# Fitting a helical minibinder to OsmC

How does a small protein grip a surface where greasy side chains lie among lysines and arginines? Nonpolar groups gain from being shielded from water, while charged groups need either water or a polar partner. This is the problem posed by a mostly helical site on the osmotically inducible protein OsmC from Silvanigrellaceae, the target of a 68-residue minibinder. Every structure and outcome here is predicted, and none is measured.

Target sequence: MSFNLIGQLVVPQSTELTHVYSGTKIKTTPPLDNGGDGSAFSPTDLFAISLGACATTIMSMFAQKNKIPLEHIRFEVDKIMSASPRKIAKIMVKFYIKSSASDDDFKRIMGAGKACPVRVTIQNSVEIEEEYLRV

Starting binder sequence: NNYSPAEVEAMLKVLRRQRKAVGEKMLAVLEKLFKNDGSTALAKEYERQFDALAKKFAAIEDQIAALQ

Predicted complex (target, then binder):
């Protein structure tokens, strides 16, 4: 058994994360509000944006499986940190979805996004606010 | 028809638990839908199950929003 997700410290306080199967790499650095230079995703940025990515992936898979037209999705994510302790209190996601589907099928796509594995995992630990905009 | 803050929090706690349970069922049905590669009838059944759960999830979310 080998791990497919690996990482290492890049001195002084960055990390390099590797998805071994694909060779894809991500850099992290501390965020501006916690002693970093903001030059890359922070670890909590990765946590927050994964919700948008997961929902988008599930909406796309659902639309394809059900032969519902889905031309494009983009999304924006904002994270809200608490203090004492420092943790993610809220994730806000706006989805911008271009689809020629019926109104009923569009609602079904949105419903699939709300059932993504990341949302199910974190929903009662982090407040989530989602907005879906049809463009 | 105002509820006290304590009553609202208790109601929200129950609704959030119910929402999590429905969400888990929705994900389980989606997994079956995505894995089904050969049966249009079976895929349609999973679609119907998912659609019913999604309506229930939306109703719970409406109840939560009404309390906030």
């Amino acid at each position: 058994m080998s791990f497919n997700l690996i990482g290492q410290l890049v001195v002084p306080q960055s990390t390099e994360l590797t998805h071994v199967y694909s060779g894809t790499k991500i850099k992290t650095t501390p965020p501006l509000d916690n002693g970093g230079d903001g030059s890359a995703f922070s670890p909590t940025d990765l946590f927050a944006i994964s919700l948008g990515a997961c929902a988008t992936t599930i909406m796309s898979m659902f639309a394809q499986k059900n032969k519902i037209p889905l031309e494009h999705i983009r999304f924006e994510v904002d994270k809200i940190m608490s203090a004492s302790p420092r943790k993610i209190a809220k994730i806000m996601v706006k989805f911008y979805i271009k689809s020629s589907a019926s109104d009923d099928d569009f609602k079904r796509i949105m419903g699939a996004g709300k059932a993504c594995p990341v949302r199910v995992t974190i929903q009662n630990s982090v407040e989530i606010e989602e907005e879906y905009l049809r463009v | 028809n105002n509820y006290s803050p304590a009553e609202v929090e208790a109601m929200l706690k129950v609704l959030r638990r119910q929402r999590k349970a429905v969400g888990e069922k929705m994900l389980a049905v989606l997994e079956k839908l995505f894995k089904n590669d050969g049966s249009t009838a079976l895929a349609k059944e999973y679609e119907r199950q998912f659609d019913a759960l999604a309506k229930k999830f939306a109703a719970i979310e409406d109840q939560i929003a009404a309390l906030q």

Each trial mutates the binder and is compared with the parent, the best design so far. Mutations are carried forward only when a variant becomes the new parent.

## The nonpolar face of helix 1

What happens with histidine in place of Phe34 and leucine in place of Glu47? Phe34, on helix 1, rests against target Ile58, Met61 and Phe62. Glu47, on helix 2, touches target Asn66 and forms a salt bridge with target Arg108.

Prediction: The variant ranks lower, and its position on the target is uncertain. A more polar ring in a greasy patch or the removal of a charge pair could be responsible.

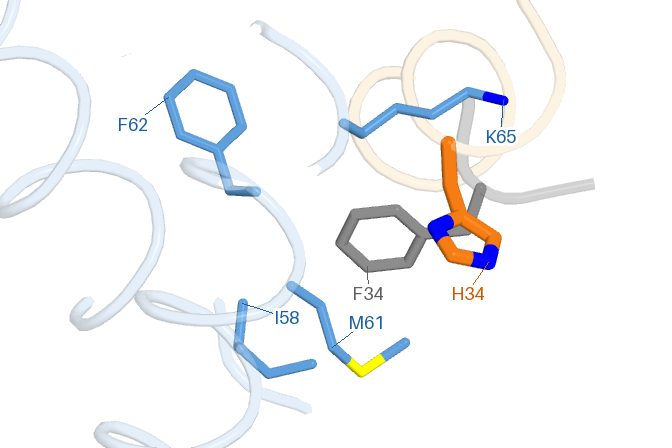
Histidine (orange) in place of Phe34 (gray), with target Ile58, Met61, Phe62 and Lys65 in blue. Only one of the repeated predictions is pictured each time, with dashes for its possible hydrogen bonds; some don't hold up in repeat predictions, and the text doesn't count them.

What about methionine in place of Phe34, at that same patch, with leucine in place of Arg16, a helix 1 residue that grazes target Asn124?

Prediction: Computed binding goes down sharply, and no reliable bound arrangement emerges. Methionine is nonpolar but flexible, so the patch may need a rigid ring, although the mutation at position 16 could contribute.

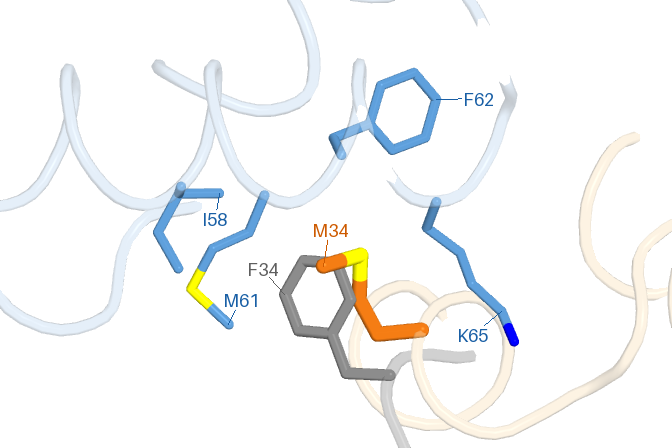
Methionine in place of Phe34, beside target Ile58, Met61, Phe62 and Lys65.

How does the binder fare with leucine in place of Met26, which lies against target Ala115 from helix 1?

Prediction: The mutation is computed to be unfavorable. The new contacts cannot be read with confidence, but branched leucine may fit less easily than slender methionine against such a small target residue.

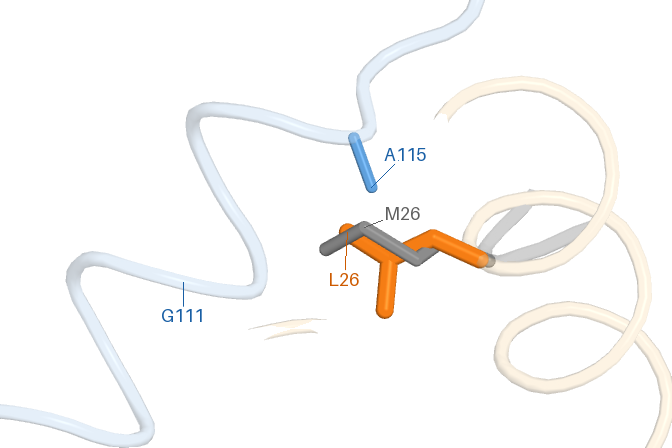
Leucine in place of Met26, near target Gly111 and Ala115.

What follows from isoleucine in place of Leu27 and valine in place of Leu30? On helix 1, Leu27 covers target Pro117 and Val120, while Leu30 meets target Phe62.

Prediction: The modelled interaction gets much weaker, leaving the binder's placement in doubt. Both replacements branch next to the backbone, which generally suits helices less well, and valine also has a shorter reach. Either effect might matter.

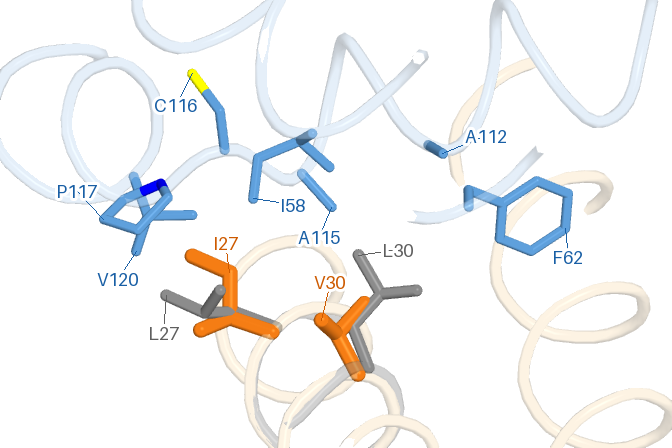
Isoleucine in place of Leu27 and valine in place of Leu30, overlaid on the parent's pose near target Phe62, Pro117 and Val120.

## The middle of helix 2

What is the effect of glycine in place of Phe50, whose ring reaches from helix 2 to target Phe62, Gly111, Ala112 and Ala115?

Prediction: This variant scores far below the parent and has no dependable modelled position. Glycine probably leaves a gap where the ring lies in the parent, and its flexibility may also loosen the helix.

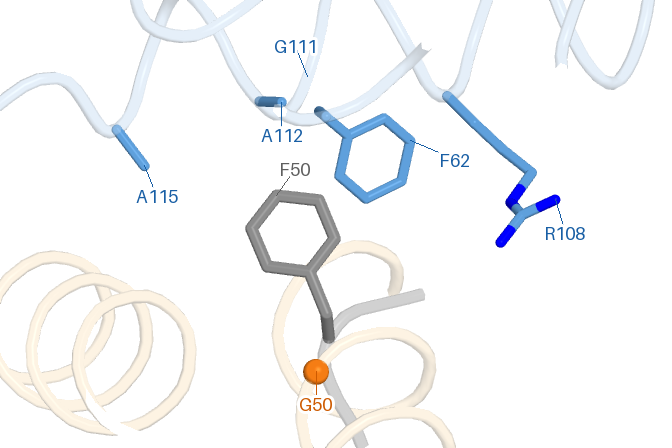
Glycine in place of Phe50, facing target Phe62, Arg108, Gly111, Ala112 and Ala115.

What comes of lysine in place of Glu24 and isoleucine in place of Phe57? Glu24, on helix 1, skims target Val120, and Phe57, on helix 2, leans on target Lys114 and Arg119.

Prediction: The pair is computed to be strongly unfavorable, with the bound geometry unresolved. Isoleucine may cover the target's long side chains less well than a ring, and added positive charge may suit this basic site poorly.

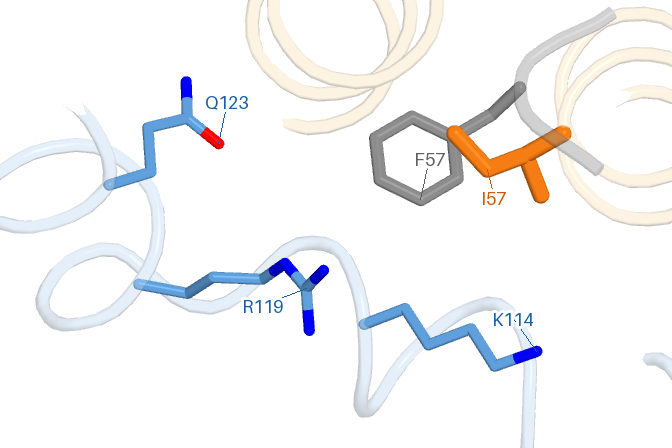
Isoleucine in place of Phe57, with target Lys114, Arg119 and Gln123.

What about tyrosine in place of Phe50 and phenylalanine in place of Ala58? Phe50 sits against target Phe62, Gly111, Ala112 and Ala115, whereas Ala58, further along helix 2, has no lasting contact.

Prediction: Computed binding goes up greatly, and this variant becomes the parent. Tyr50 still meets target Phe62 and Ala112 and hydrogen-bonds to the target backbone at Arg108 and Ala112. Phe58 spreads over target Lys107, Met110, Gly111 and Lys114. Elsewhere, binder Lys20 gains contact with target Gln123 and a hydrogen bond to target Asn124, binder Met26 reaches target Gly111, and binder Glu61 loses its salt bridge to target Arg119. The anchored hydroxyl and the newly covered surface could both help, but their shares cannot be separated.

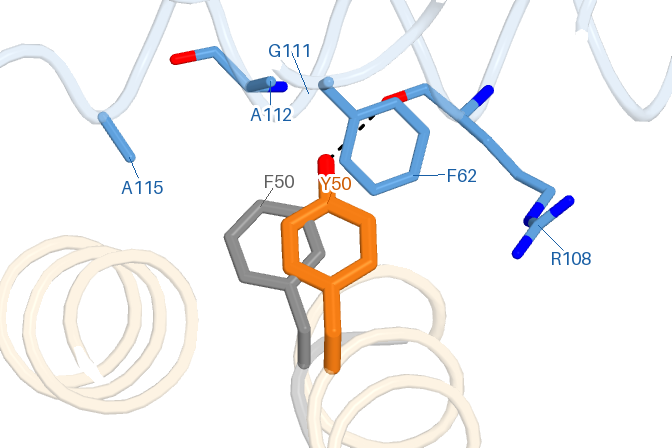
Tyrosine in place of Phe50, among target Phe62, Arg108, Gly111, Ala112 and Ala115.

## Around target Phe62 and Lys65

How does the design respond to phenylalanine in place of Met26 and aspartate in place of Phe34? Met26 now touches target Gly111 and Ala115, and Phe34 covers target Ile58, Met61 and Phe62.

Prediction: It ranks far lower and cannot be placed reliably on the target. Burying aspartate among nonpolar groups is probably costly, and a ring at position 26 may crowd the facing helix.

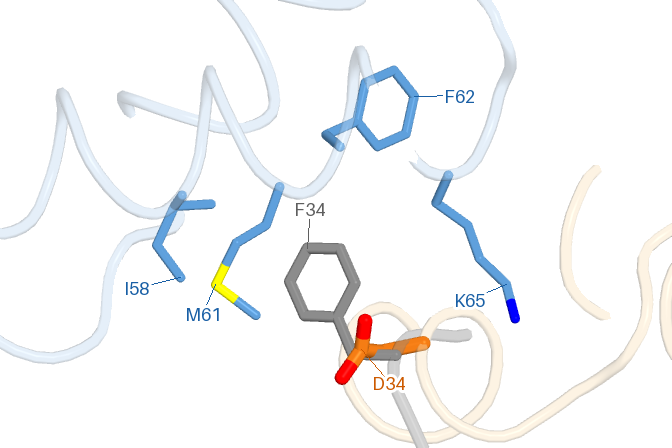
Aspartate in place of Phe34, beside target Ile58, Met61, Phe62 and Lys65.

What happens with aspartate in place of Ala43, a helix 2 residue with no regular target partner?

Prediction: Computed binding stays about level, so the parent is kept. Asp43 forms a salt bridge with target Lys65, but competition from water may leave that pairing with little net value.

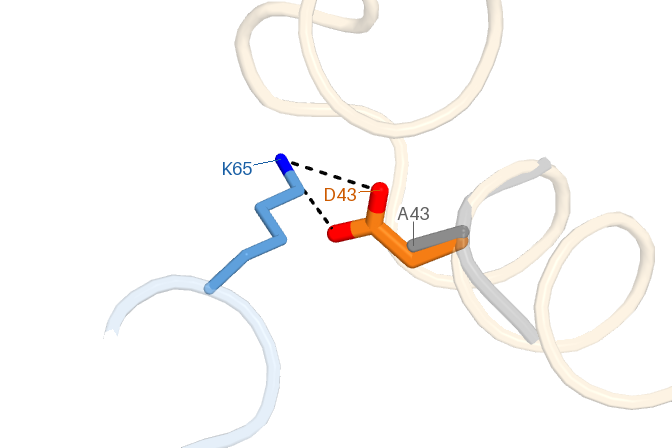
Aspartate in place of Ala43, with target Lys65.

## Around target Lys114, Ala115 and Val120

What results from isoleucine in place of Glu24 and histidine in place of Phe57? In this parent, Glu24 lies against target Val120 and Phe57 against target Lys114.

Prediction: The modelled interaction gets weaker. Ile24 only brushes target Val120, and His57 does the same at target Lys114 and Arg119. Binder Glu61 regains its bridge to target Arg119, while binder Lys20 loses its contact with target Gln123 and its hydrogen bond to target Asn124. Looser packing at this end is a plausible cause.

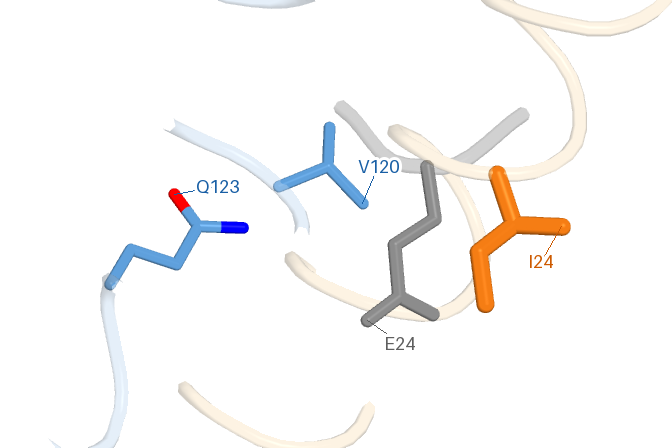
Isoleucine in place of Glu24, near target Val120 and Gln123.

What about methionine in place of Leu30 and aspartate in place of Glu61? Leu30 touches target Phe62 and Ala112. Glu61, on helix 2, lies along target Lys114 and pairs with its charge.

Prediction: Computed binding goes down steeply. Met30 reaches target Ile58, Phe62, Ala112 and Ala115, but binder Tyr50 no longer rests on target Ala112, and Asp61 hardly reaches target Lys114. The shorter acid's lost salt bridge, disturbed central packing, or both may outweigh methionine's wider reach.

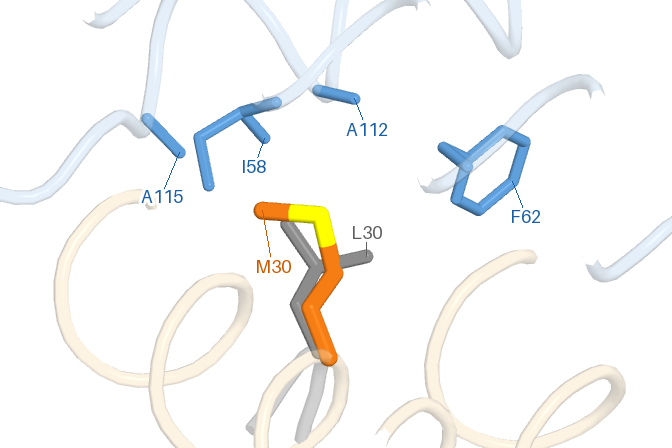
Methionine in place of Leu30, among target Ile58, Phe62, Ala112 and Ala115.

What is the effect of alanine in place of Gly23 and arginine in place of Ala59? Gly23, on helix 1, just grazes target Ala115, and Ala59, on helix 2, makes no consistent contact.

Prediction: The variant scores about even with the parent and is not carried forward. Ala23 lightly brushes target Lys114, Ala115, Val120 and Gln123, Arg59 finds no steady partner, and binder Lys20 adds a backbone hydrogen bond to target Gln123. These additions seem too marginal to matter.

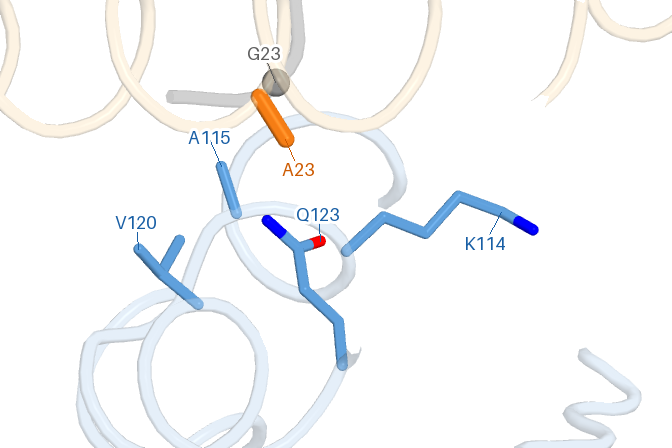
Alanine in place of Gly23, with target Lys114, Ala115, Val120 and Gln123.

What does histidine in place of Phe57 do alone, where the parent's ring rests on target Lys114?

Prediction: It is computed to be unfavorable. His57 keeps that contact, but binder Met26 leaves target Gly111, and binder Lys20 trades its links to target Gln123 and Asn124 for a hydrogen bond to the backbone of target Val120. Binder Phe34 gains contact with target Lys65, and binder Glu61 bridges to target Arg119. The larger, less polar phenylalanine probably suits this spot better, and histidine could account for the earlier decline alongside Ile24.

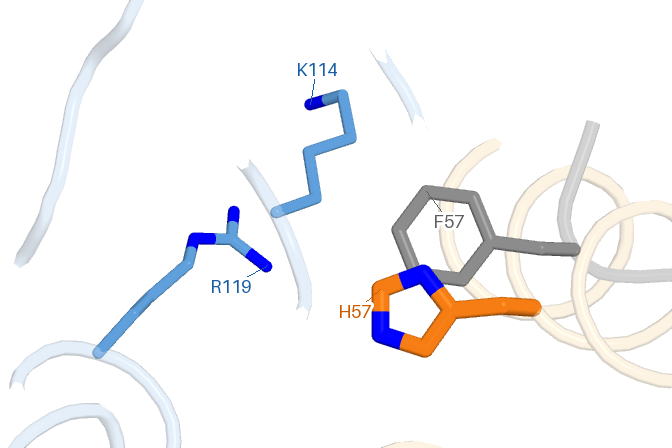
Histidine in place of Phe57, beside target Lys114 and Arg119.

## The polar rim and the surface at target Pro117

How does the binder fare with asparagine in place of Glu47, which in this parent touches target Asn66 without a salt bridge to target Arg108?

Prediction: The variant ranks higher and becomes the parent. Asn47 hydrogen-bonds to target Asn66 and Arg108. An amide can both donate and accept hydrogen bonds, which probably suits these neighbors better than the longer acid.

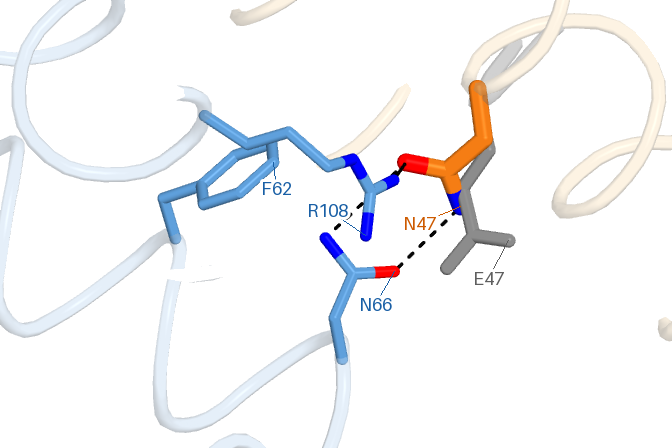
Asparagine in place of Glu47, with target Phe62, Asn66 and Arg108.

What follows from phenylalanine in place of Leu27 and asparagine in place of Glu61? Leu27 covers target Pro117 and Val120, and Glu61 pairs with target Lys114.

Prediction: The modelled interaction gets far weaker. Phe27 meets target Ile58 and Pro117 but leaves Val120, Asn61 scarcely reaches target Lys114, and binder Phe58 loses target Met110. Both the shifted packing and the missing charge are plausible causes.

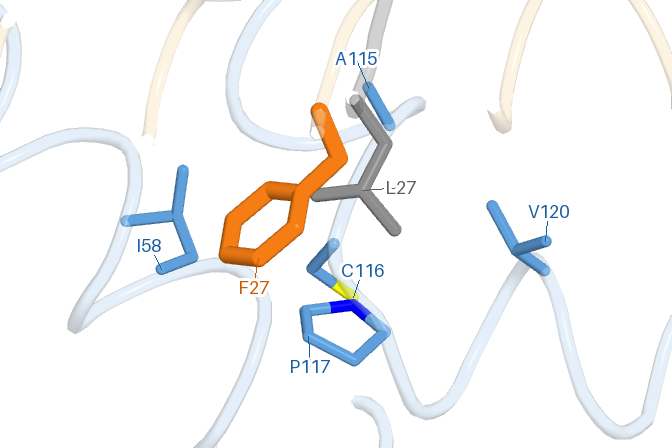
Phenylalanine in place of Leu27, near target Ile58, Pro117 and Val120.

What happens with serine in place of Asn36, a loop residue whose backbone hydrogen-bonds to target Lys65?

Prediction: The ranking is essentially unchanged, and the parent stays. Ser36 keeps the bond, and the backbone of binder Phe34 also engages target Lys65. Side-chain identity probably matters little for a contact made by the main chain.

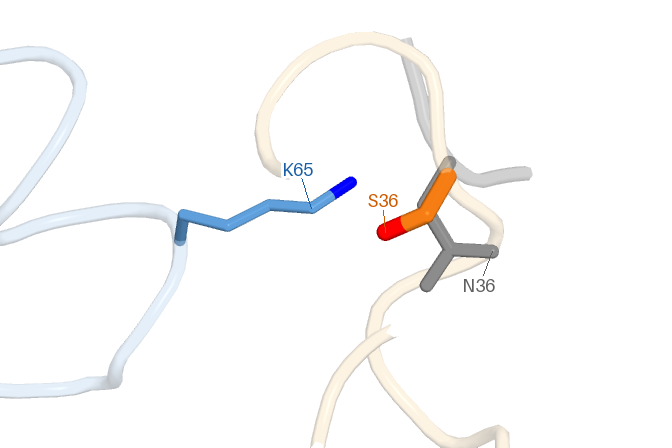
Serine in place of Asn36, beside target Lys65.

What about glutamine in place of Glu61, the partner of target Lys114, again with phenylalanine in place of Leu27, over target Pro117 and Val120?

Prediction: This pair scores far below the parent. Phe27 touches target Ile58, Ala115 and Pro117, Gln61 only skims target Lys114, and binder Phe58 again loses target Met110. Glutamine has glutamate's length without its charge, hinting that charge matters, but the bulky Phe27 could equally explain the fall.

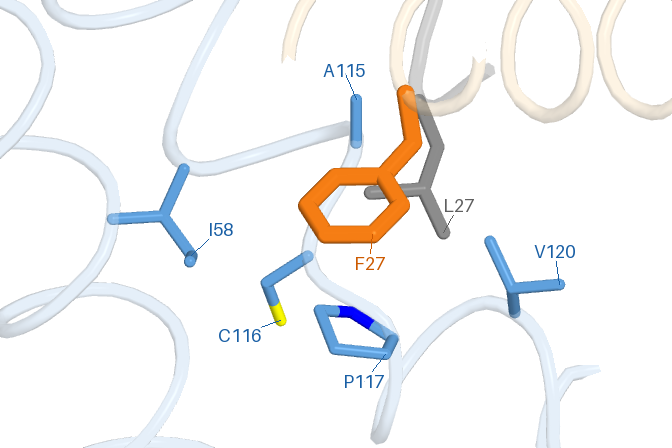
Phenylalanine in place of Leu27, with target Ile58, Ala115, Pro117 and Val120.

## The edge near target Val120 and Gln123

What comes of combining isoleucine in place of Glu24 with aspartate in place of Ala43? Glu24 rests against target Val120, while Ala43 has no lasting contact.

Prediction: The combination is computed to be favorable and becomes the parent. Ile24 lies against target Val120, plausibly a better match than an acid, and Asp43 bridges to target Lys65. Asp43 alone makes little difference in an earlier parent, which points toward Ile24, but neither is tested singly in this one.

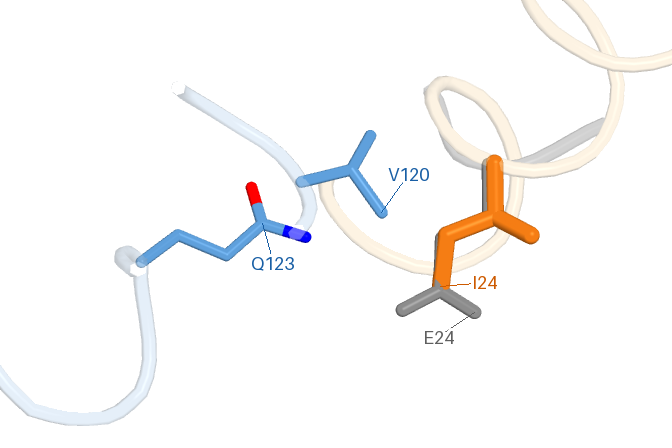
Isoleucine in place of Glu24, beside target Val120 and Gln123.

What is the effect of alanine in place of Lys20, a helix 1 residue that touches target Gln123 and hydrogen-bonds to target Asn124?

Prediction: Computed binding holds about steady, and the parent is retained. Ala20 makes only glancing contact with target Gln123, suggesting that the flexible lysine's interactions add little overall.

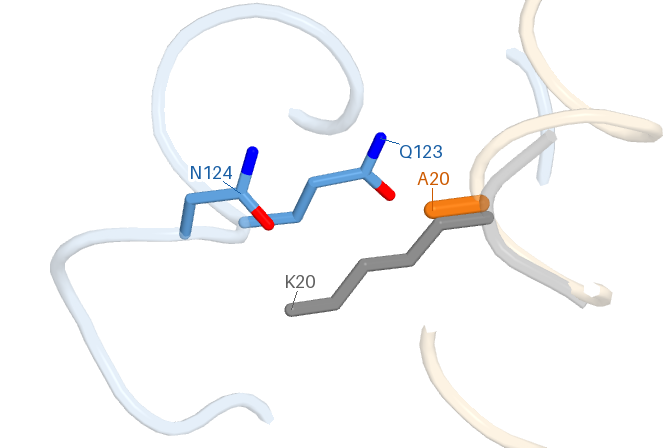
Alanine in place of Lys20, near target Gln123 and Asn124.

## The interface as a whole

The best design overall carries Ile24, Asp43, Asn47, Tyr50 and Phe58. It ranks far higher than the start, and its interface is predicted with confidence.

Final binder sequence: NNYSPAEVEAMLKVLRRQRKAVGIKMLAVLEKLFKNDGSTALDKEYNRQYDALAKKFFAIEDQIAALQ

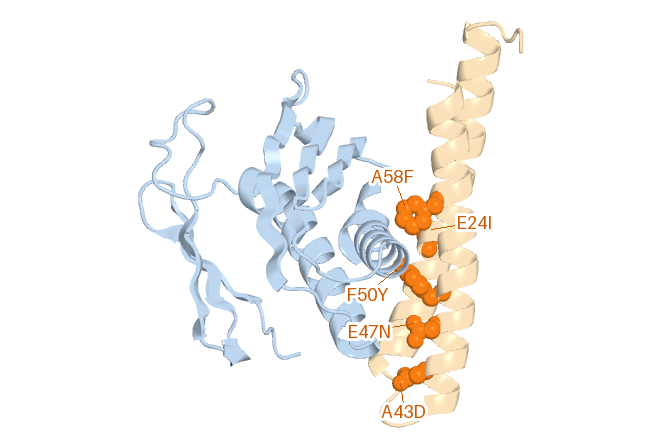
The final complex, with the target pale blue, the binder pale orange and the side chains that differ from the start as orange spheres.

What does this target want from a binder? The predictions favor a closely fitted nonpolar face on helix 1: Met26 over target Gly111 and Ala115, Leu27 at target Pro117 and Val120, and Leu30, Leu33 and Phe34 around target Phe62. On helix 2 they favor aromatic rings, with Tyr50 bonding to the target backbone, Phe57 along target Lys114, and Phe58 over target Met110 and Gly111. Single mutations support the importance of positions 26, 50 and 57, while the evidence at 27, 30, 34 and 58 comes from pairs.

Around this core, the predictions favor an amide at position 47 between target Asn66 and Arg108, and nonpolar Ile24 together with acidic Asp43. The best design also keeps Glu61 paired with target Lys114 and the untested Asp51 with target Arg108. Binder positions 20, 23, 36 and 59 tolerate the replacements tried.

The predictions argue against removing the ring at position 50, or placing leucine at 26 or histidine at 57. With less certainty about the cause, they also disfavor replacing Phe34, reshaping Leu27 or Leu30, and shortening or neutralizing Glu61.